# Mutating a minibinder against a UPF0175 family protein

The target is a UPF0175 family protein from Candidatus Entotheonella palauensis.

Target sequence: MIHLEIPDEIVQQLRFPPDRVEMELKRELALHLVRERICTLAQGARLADMERLEFERFLGSRHVPWPGTLDDIRHDLEALERP

Starting binder: SEAEDQRTIREIGLIIIFLSDLKASGFDEGAFDPSDPRSRATHAENRRFLRERLATLRRLQRDAGPEFADIIRRLIAYIERLLA

Modelled complex:
């Protein structure tokens, strides 16, 4: 288990409802980690405390720019299709 | 349009990530243990996700530009093999 401490003066400046700060931070962290391909979708969903499909909708709703080009997608598809 | 293409790229990218995660979990390599209720539930949930992604791809097949046609066809074929 890793615990992350955030200085109180930073927490007080965050534009989240106070009773949802931790949840919102975990969701933003999960979004970033999956976007950068540091975590899997399953890991991101678990970190965000969301069902996998709910988390995928969350990623879509945030209009996260997919960094890939069409060529990147072709490359990823070839890797997927390998036995 | 460029905006429509970016939305299509995003949808396809998320589908590929889902399929890659599923492959890594061993779904197509027999990780399914029918004697375990949790394994049965996970397997059923993954099949439901596959059907949802297949429906998305069929919509994109009708609606997306021709530059996506080969990618969409291959993804549909991939999912259909998993569901067979």
């Amino acid at each position: 288990m890793i615990h992350l401490e955030i200085p109180d003066e930073i927490v007080q400046q965050l534009r989240f409802p106070p009773d949802r700060v931790e949840m919102e931070l975990k969701r933003e962290l999960a979004l970033h980690l999956v976007r950068e391909r540091i975590c899997t979708l399953a890991q991101g969903a678990r970190l965000a405390d969301m069902e996998r499909l709910e988390f995928e909708r969350f990623l879509g709703s945030r209009h996260v720019p997919w960094p890939g080009t069409l060529d990147d997608i072709r490359h990823d598809l070839e890797a997927l299709e390998r036995p | 349009s460029e905006a429509e293409d970016q939305r299509t790229i995003r949808e396809i990218g998320l589908i590929i990530i889902f399929l890659s995660d599923l492959k890594a979990s061993g779904f197509d390599e027999g990780a399914f243990d029918p004697s375990d209720p949790r394994s049965r539930a996970t397997h059923a949930e993954n099949r439901r996700f596959l059907r949802e992604r297949l429906a998305t791809l069929r919509r994109l097949q009708r609606d997306a530009g021709p530059e996506f046609a080969d990618i969409i066809r291959r993804l549909i074929a991939y999912i259909e093999r998993l569901l067979a």

All structures and binding effects here are computed rather than measured, so they may be mistaken.

## L14V

Problem: For binding to the target, is the binder mutant L14V an upgrade or a downgrade?

Solution: Neither; the prediction is a sideways move. In the parent, our best design so far, L14 on helix 1 rests against target W66. The shorter valine hardly reaches that ring, and binder R10 loses touch with it too, at no apparent cost. We keep the parent.

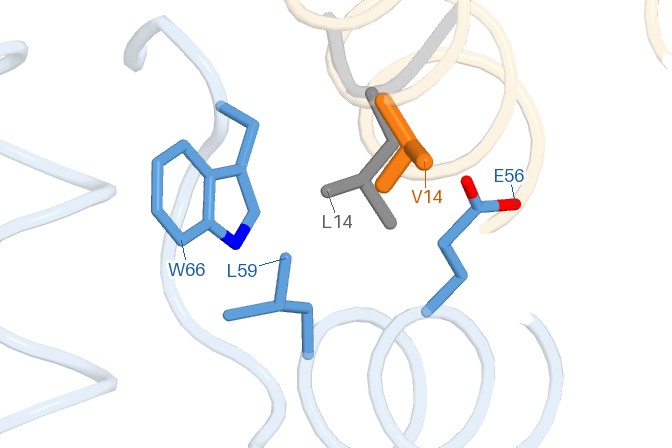
L14V near target E56, L59 and W66, with the old side chain gray, the new one orange and target residues blue. These views use one predicted model apiece and draw its polar contacts as dashes; a bond that most other predictions lack is treated as absent in the text.

## R10I/E52R/L75R

Problem: Gain, loss or no change from R10I/E52R/L75R?

Solution: A large predicted loss. In the parent, R10 meets target W66, E52 on helix 2 grazes target L53, and L75 on helix 3 lies against target L77. The mutant cannot be placed reliably. Forcing a charge into that leucine pair may hurt, but three mutations share the suspicion.

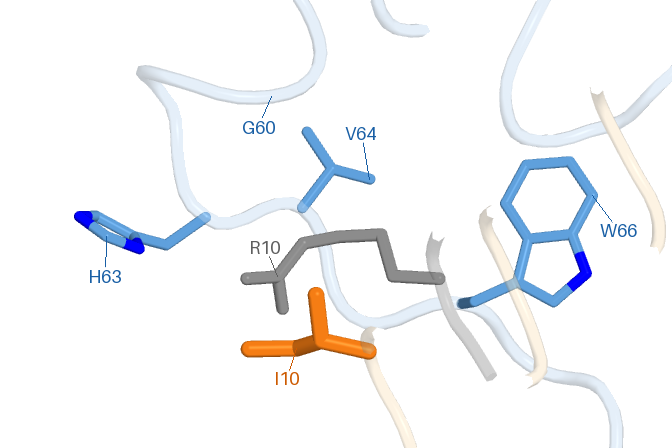
R10I laid onto the parent's pose, with target G60, H63, V64 and W66.

## K23W

Problem: Could you tell me whether K23W tends to improve or spoil binding?

Solution: It is predicted to spoil it. K23 on helix 1 hydrogen-bonds to the backbone of target L80 and R82. The mutant's position is uncertain, but a rigid indole probably cannot replace lysine's flexible reach to both.

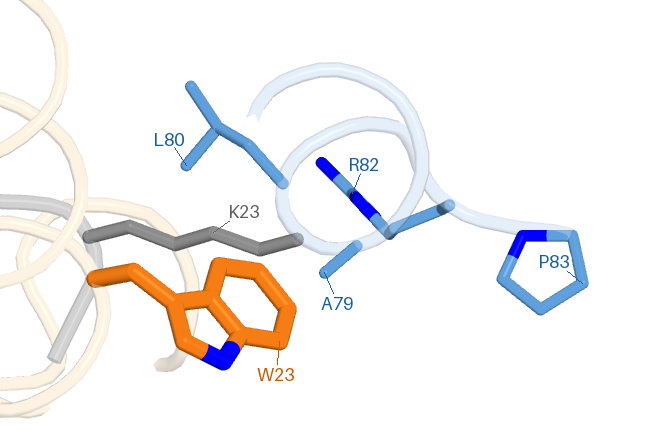
K23W beside target A79, L80, R82 and P83.

## I16H/E67F/I71Y

Problem: Would you expect I16H/E67F/I71Y to destabilise the complex?

Solution: Yes, the modelled complex is greatly destabilised. The parent's I16 touches target D76, while on helix 3 E67 meets target L70 and I71 nestles among target L70, I73, R74 and L77. Tyrosine might crowd that site, though no dependable structure confirms this.

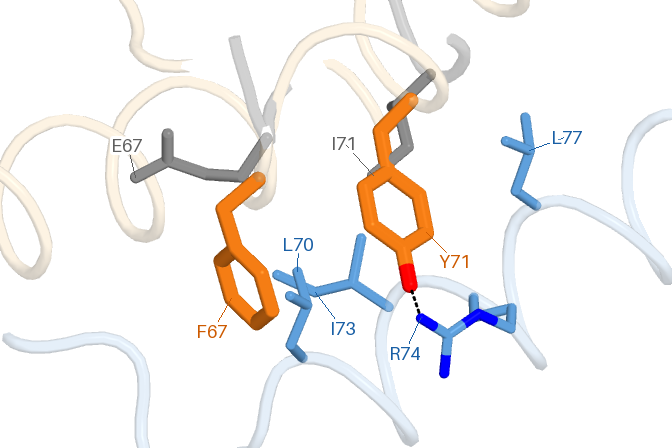
I71Y and E67F with target L70, I73, R74 and L77.

## R10F/E52V

Problem: Should R10F/E52V be avoided?

Solution: Not necessarily; it is predicted to be neutral. Where R10 meets only target W66, F10 also covers target L59, G60 and V64, and V52 sits more closely on target L53. The extra contact brings no clear benefit, so the parent stays.

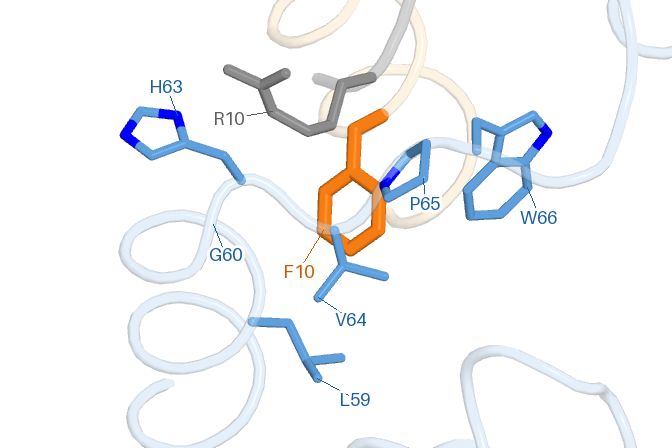
R10F among target L59, G60, V64 and W66.

## I12W/I17Y/F18L

Problem: Is I12W/I17Y/F18L an upgrade or a downgrade?

Solution: A predicted downgrade. Along the parent's helix 1, I12 touches target I73, I17 touches target L41 and W66, and F18 lies against target R52. Two sites grow bulkier and the third loses its ring, which may disturb the fit, but how the mutant docks is unclear.

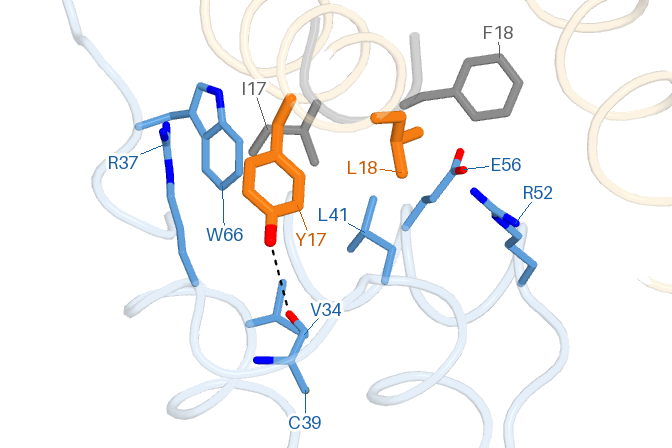
I17Y and F18L with target R37, L41, R52 and W66.

## R10K/E67R/Y78H

Problem: Gain, loss or no change from R10K/E67R/Y78H?

Solution: No real change in predicted binding. K10 still meets target W66 and adds hydrogen bonds to the backbone of target L59, G60 and R62. On helix 3, R67 and H78 preserve the contacts with target L70 and L80, respectively. Perhaps the sign of the charge matters little at binder position 67.

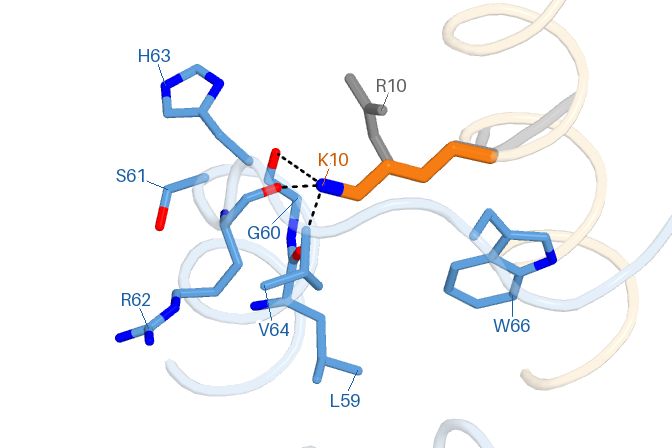
R10K with target L59, G60, R62 and W66.

## R53K

Problem: Would you say R53K improves or spoils binding?

Solution: It seems to do neither in the prediction. At this helix 2 position, lysine makes the same salt bridge to target E56 as arginine, suggesting that either positive side chain serves.

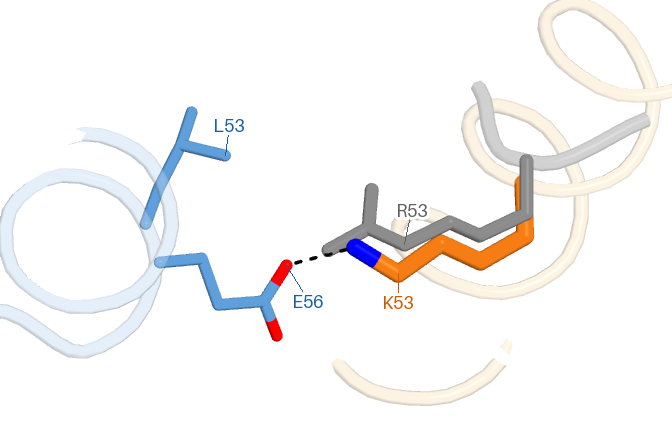
R53K beside target L53 and E56.

## R10F/I17E/R53K

Problem: Would you expect R10F/I17E/R53K to destabilise the complex?

Solution: No, it is predicted to be far more stable, and this mutant becomes the parent. F10 spreads across target L59, G60, V64 and W66, and K53 still pairs with target E56. E17 retains isoleucine's contacts with target L41 and W66 while its carboxylate forms a salt bridge with target R37. Nearby, binder L14 gains target L41 and E56, and binder D21 pairs with target R52.

I17E is the only mutation we have not met before, but without testing it alone we cannot separate its effect from that of the combination.

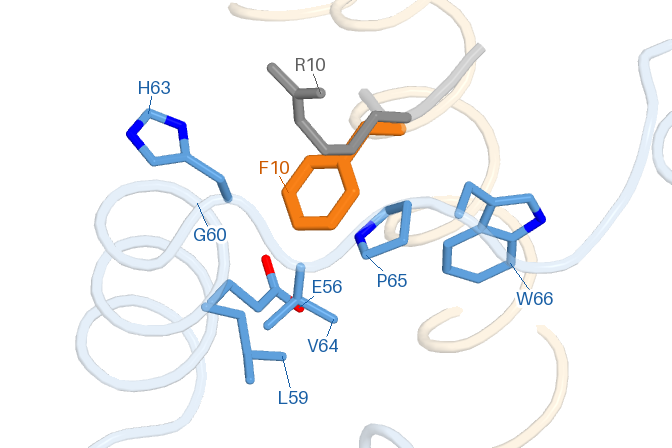
R10F with target E56, L59, G60, V64 and W66.

## R48N/Y78I

Problem: Should R48N/Y78I be avoided?

Solution: Yes, predicted binding drops. On helix 2, uncharged N48 gives up the salt bridge to target E51, while I78 touches target E81 in place of L80. Helix 1 contacts shift too, with binder I9 leaving target I73 and binder E17 leaving target W66. Either mutation could be responsible.

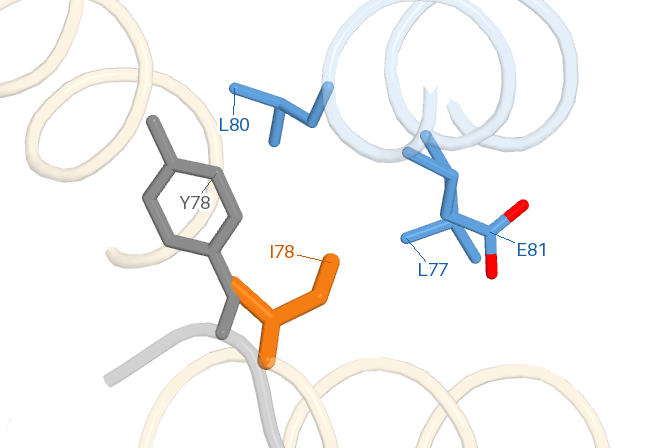
Y78I beside target L77, L80 and E81.

## K23Q/K53L/F68L

Problem: Is K23Q/K53L/F68L an upgrade or a downgrade?

Solution: A steep predicted downgrade, with no trustworthy bound structure. Leucine cannot keep K53's salt bridge to target E56. The other mutations may weaken K23's hydrogen bonds to the target backbone and F68's packing from helix 3 against target L70.

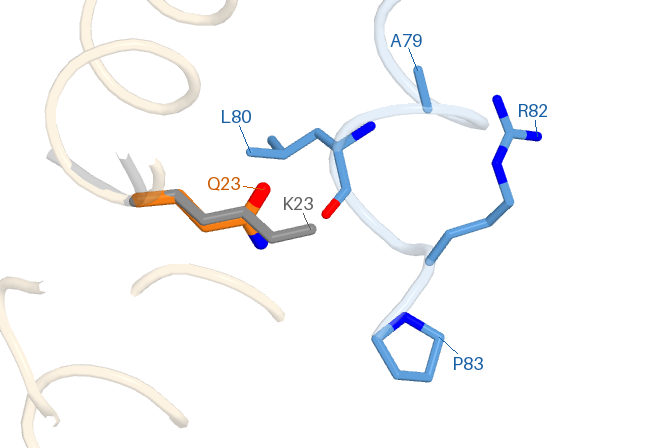
K23Q laid onto the parent's pose, with target A79, L80, R82 and P83.

## Q6E/F49I

Problem: Gain, loss or no change from Q6E/F49I?

Solution: A predicted gain, and both mutations carry forward. Position 6 on helix 1 makes no lasting target contact before or after. On helix 2, the smaller I49 keeps target R52 and L53 but lets go of target E51. These contacts do not explain the improvement.

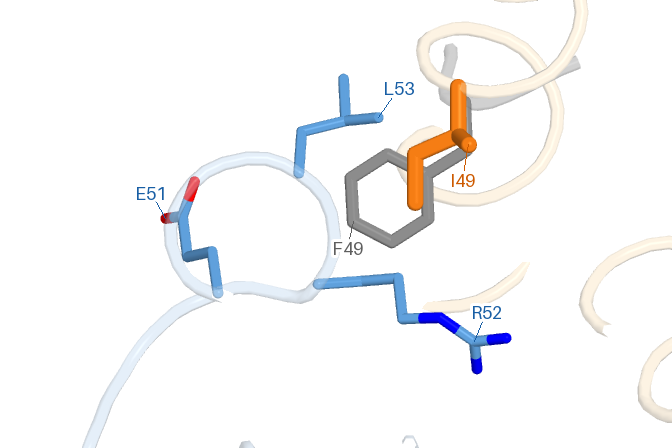
F49I beside target E51, R52 and L53.

## F10Y/F18W/R74Y

Problem: Can you tell me whether F10Y/F18W/R74Y improves or spoils binding?

Solution: It is predicted to spoil it badly. Tyrosine cannot reproduce the salt bridge from R74 on helix 3 to target E81. Y10 also brings a hydroxyl to the largely nonpolar patch around target W66, and W18 adds bulk by target R52. Any of these might hurt, as the mutant's placement is unresolved.

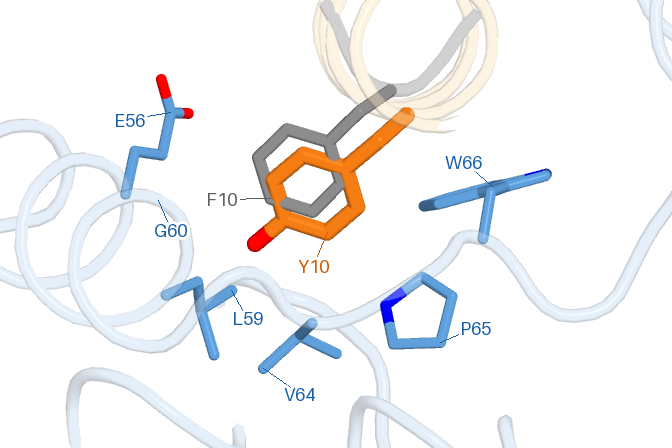
F10Y among target L59, G60, V64 and W66.

## L14V in the current parent

Problem: Would you expect L14V to destabilise the present complex?

Solution: No, the modelled complex is stabilised, and this mutant becomes the parent. Like the leucine it replaces, V14 touches target L41, E56 and W66, and binder E17 gains a hydrogen bond to the backbone of target L41. Perhaps the smaller side chain lets E17 settle. That would fit the neutral result in the starting binder, whose I17 side chain cannot form such a bond.

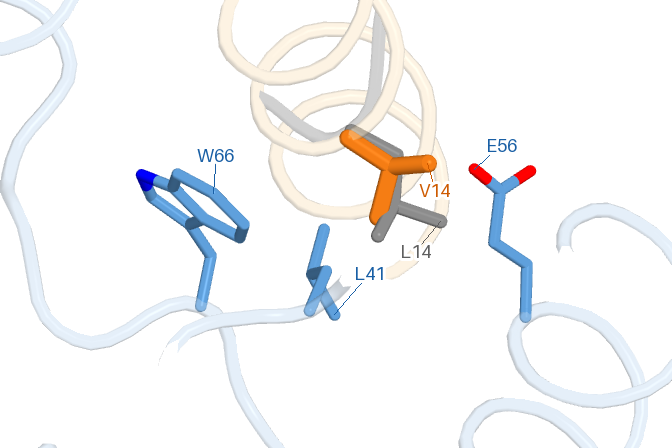
L14V with target L41, E56 and W66.

## V14Y/S20M/D21W

Problem: Should V14Y/S20M/D21W be avoided?

Solution: Yes, predicted binding drops sharply. On helix 1, Y14 touches target L41, L59 and W66, and M20 reaches target D76 and L80, whereas serine only brushes the latter. But W21 forfeits the salt bridge to target R52, and binder E17 loses its hydrogen bond to target L41. The added packing apparently cannot repay those polar losses.

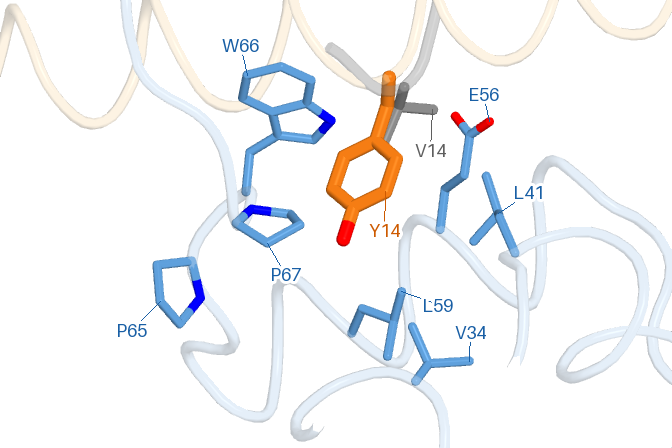
V14Y among target L41, E56, L59 and W66.

## E52D

Problem: Is E52D an upgrade or a downgrade?

Solution: Neither; predicted binding holds level, and the parent stays. The shorter acid on helix 2 keeps both its charge and its contact with target L53. Binder I49 picks up contact with target R52, to no evident effect.

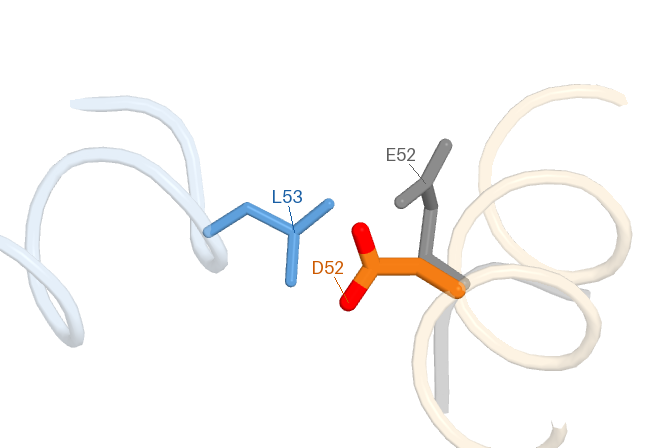
E52D beside target L53.

## K53E

Problem: Gain, loss or no change from K53E?

Solution: A large predicted loss. The parent's K53 forms a salt bridge with target E56, whereas E53 finds no stable partner. Since arginine and lysine perform alike here, the likely cause is trading attraction for repulsion between two acids.

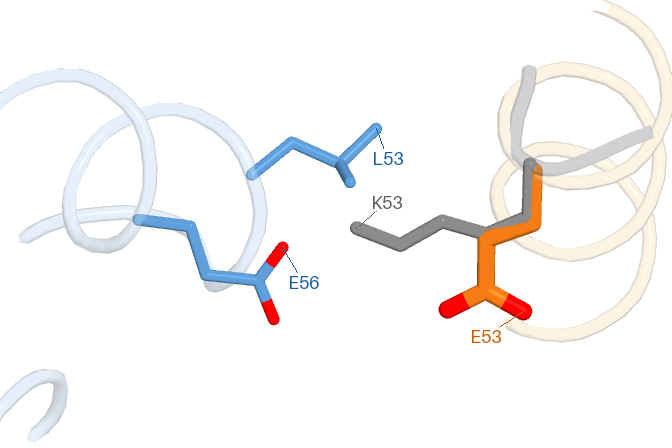
K53E beside target L53 and E56.

## What this target wants

The best design carries Q6E/R10F/L14V/I17E/F49I/R53K. Its interface is modelled with confidence, and it is predicted to bind far better than the starting binder.

Final sequence: SEAEDERTIFEIGVIIEFLSDLKASGFDEGAFDPSDPRSRATHAENRRILREKLATLRRLQRDAGPEFADIIRRLIAYIERLLA

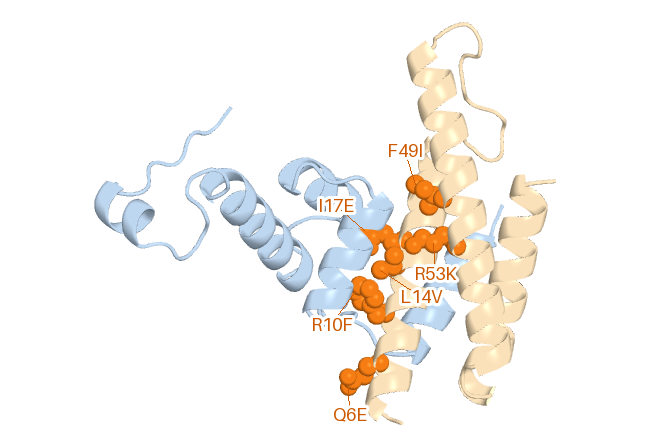
The whole final complex, with the target pale blue, the binder pale orange and side chains that differ from the start as orange spheres.

On helix 1, the predictions favor a combination: phenylalanine at 10 over the target's W66 patch, compact valine at 14, and glutamate at 17. In the final model, E17 bonds to the backbone of target L41, and its earlier bridge to target R37 is not seen. Binder D21 pairs with target R52, and binder K23 holds the backbone of target L80 and R82.

On helix 2, they favor a positive side chain at 53 facing target E56, with R48 opposite target E51 and I49 against target L53. The binder's largely nonpolar I9, I12, I16, L19, F68, I71, L75 and Y78 line the target helix from L70 to L80, and binder R74 pairs with target E81.

The clearest things to avoid are an acid at binder position 53 and tryptophan at 23. Combinations that remove salt bridges or put larger rings at packed isoleucine sites also fare poorly, although individual blame is uncertain. The predictions favor matched charges and a close fit over simply adding contact.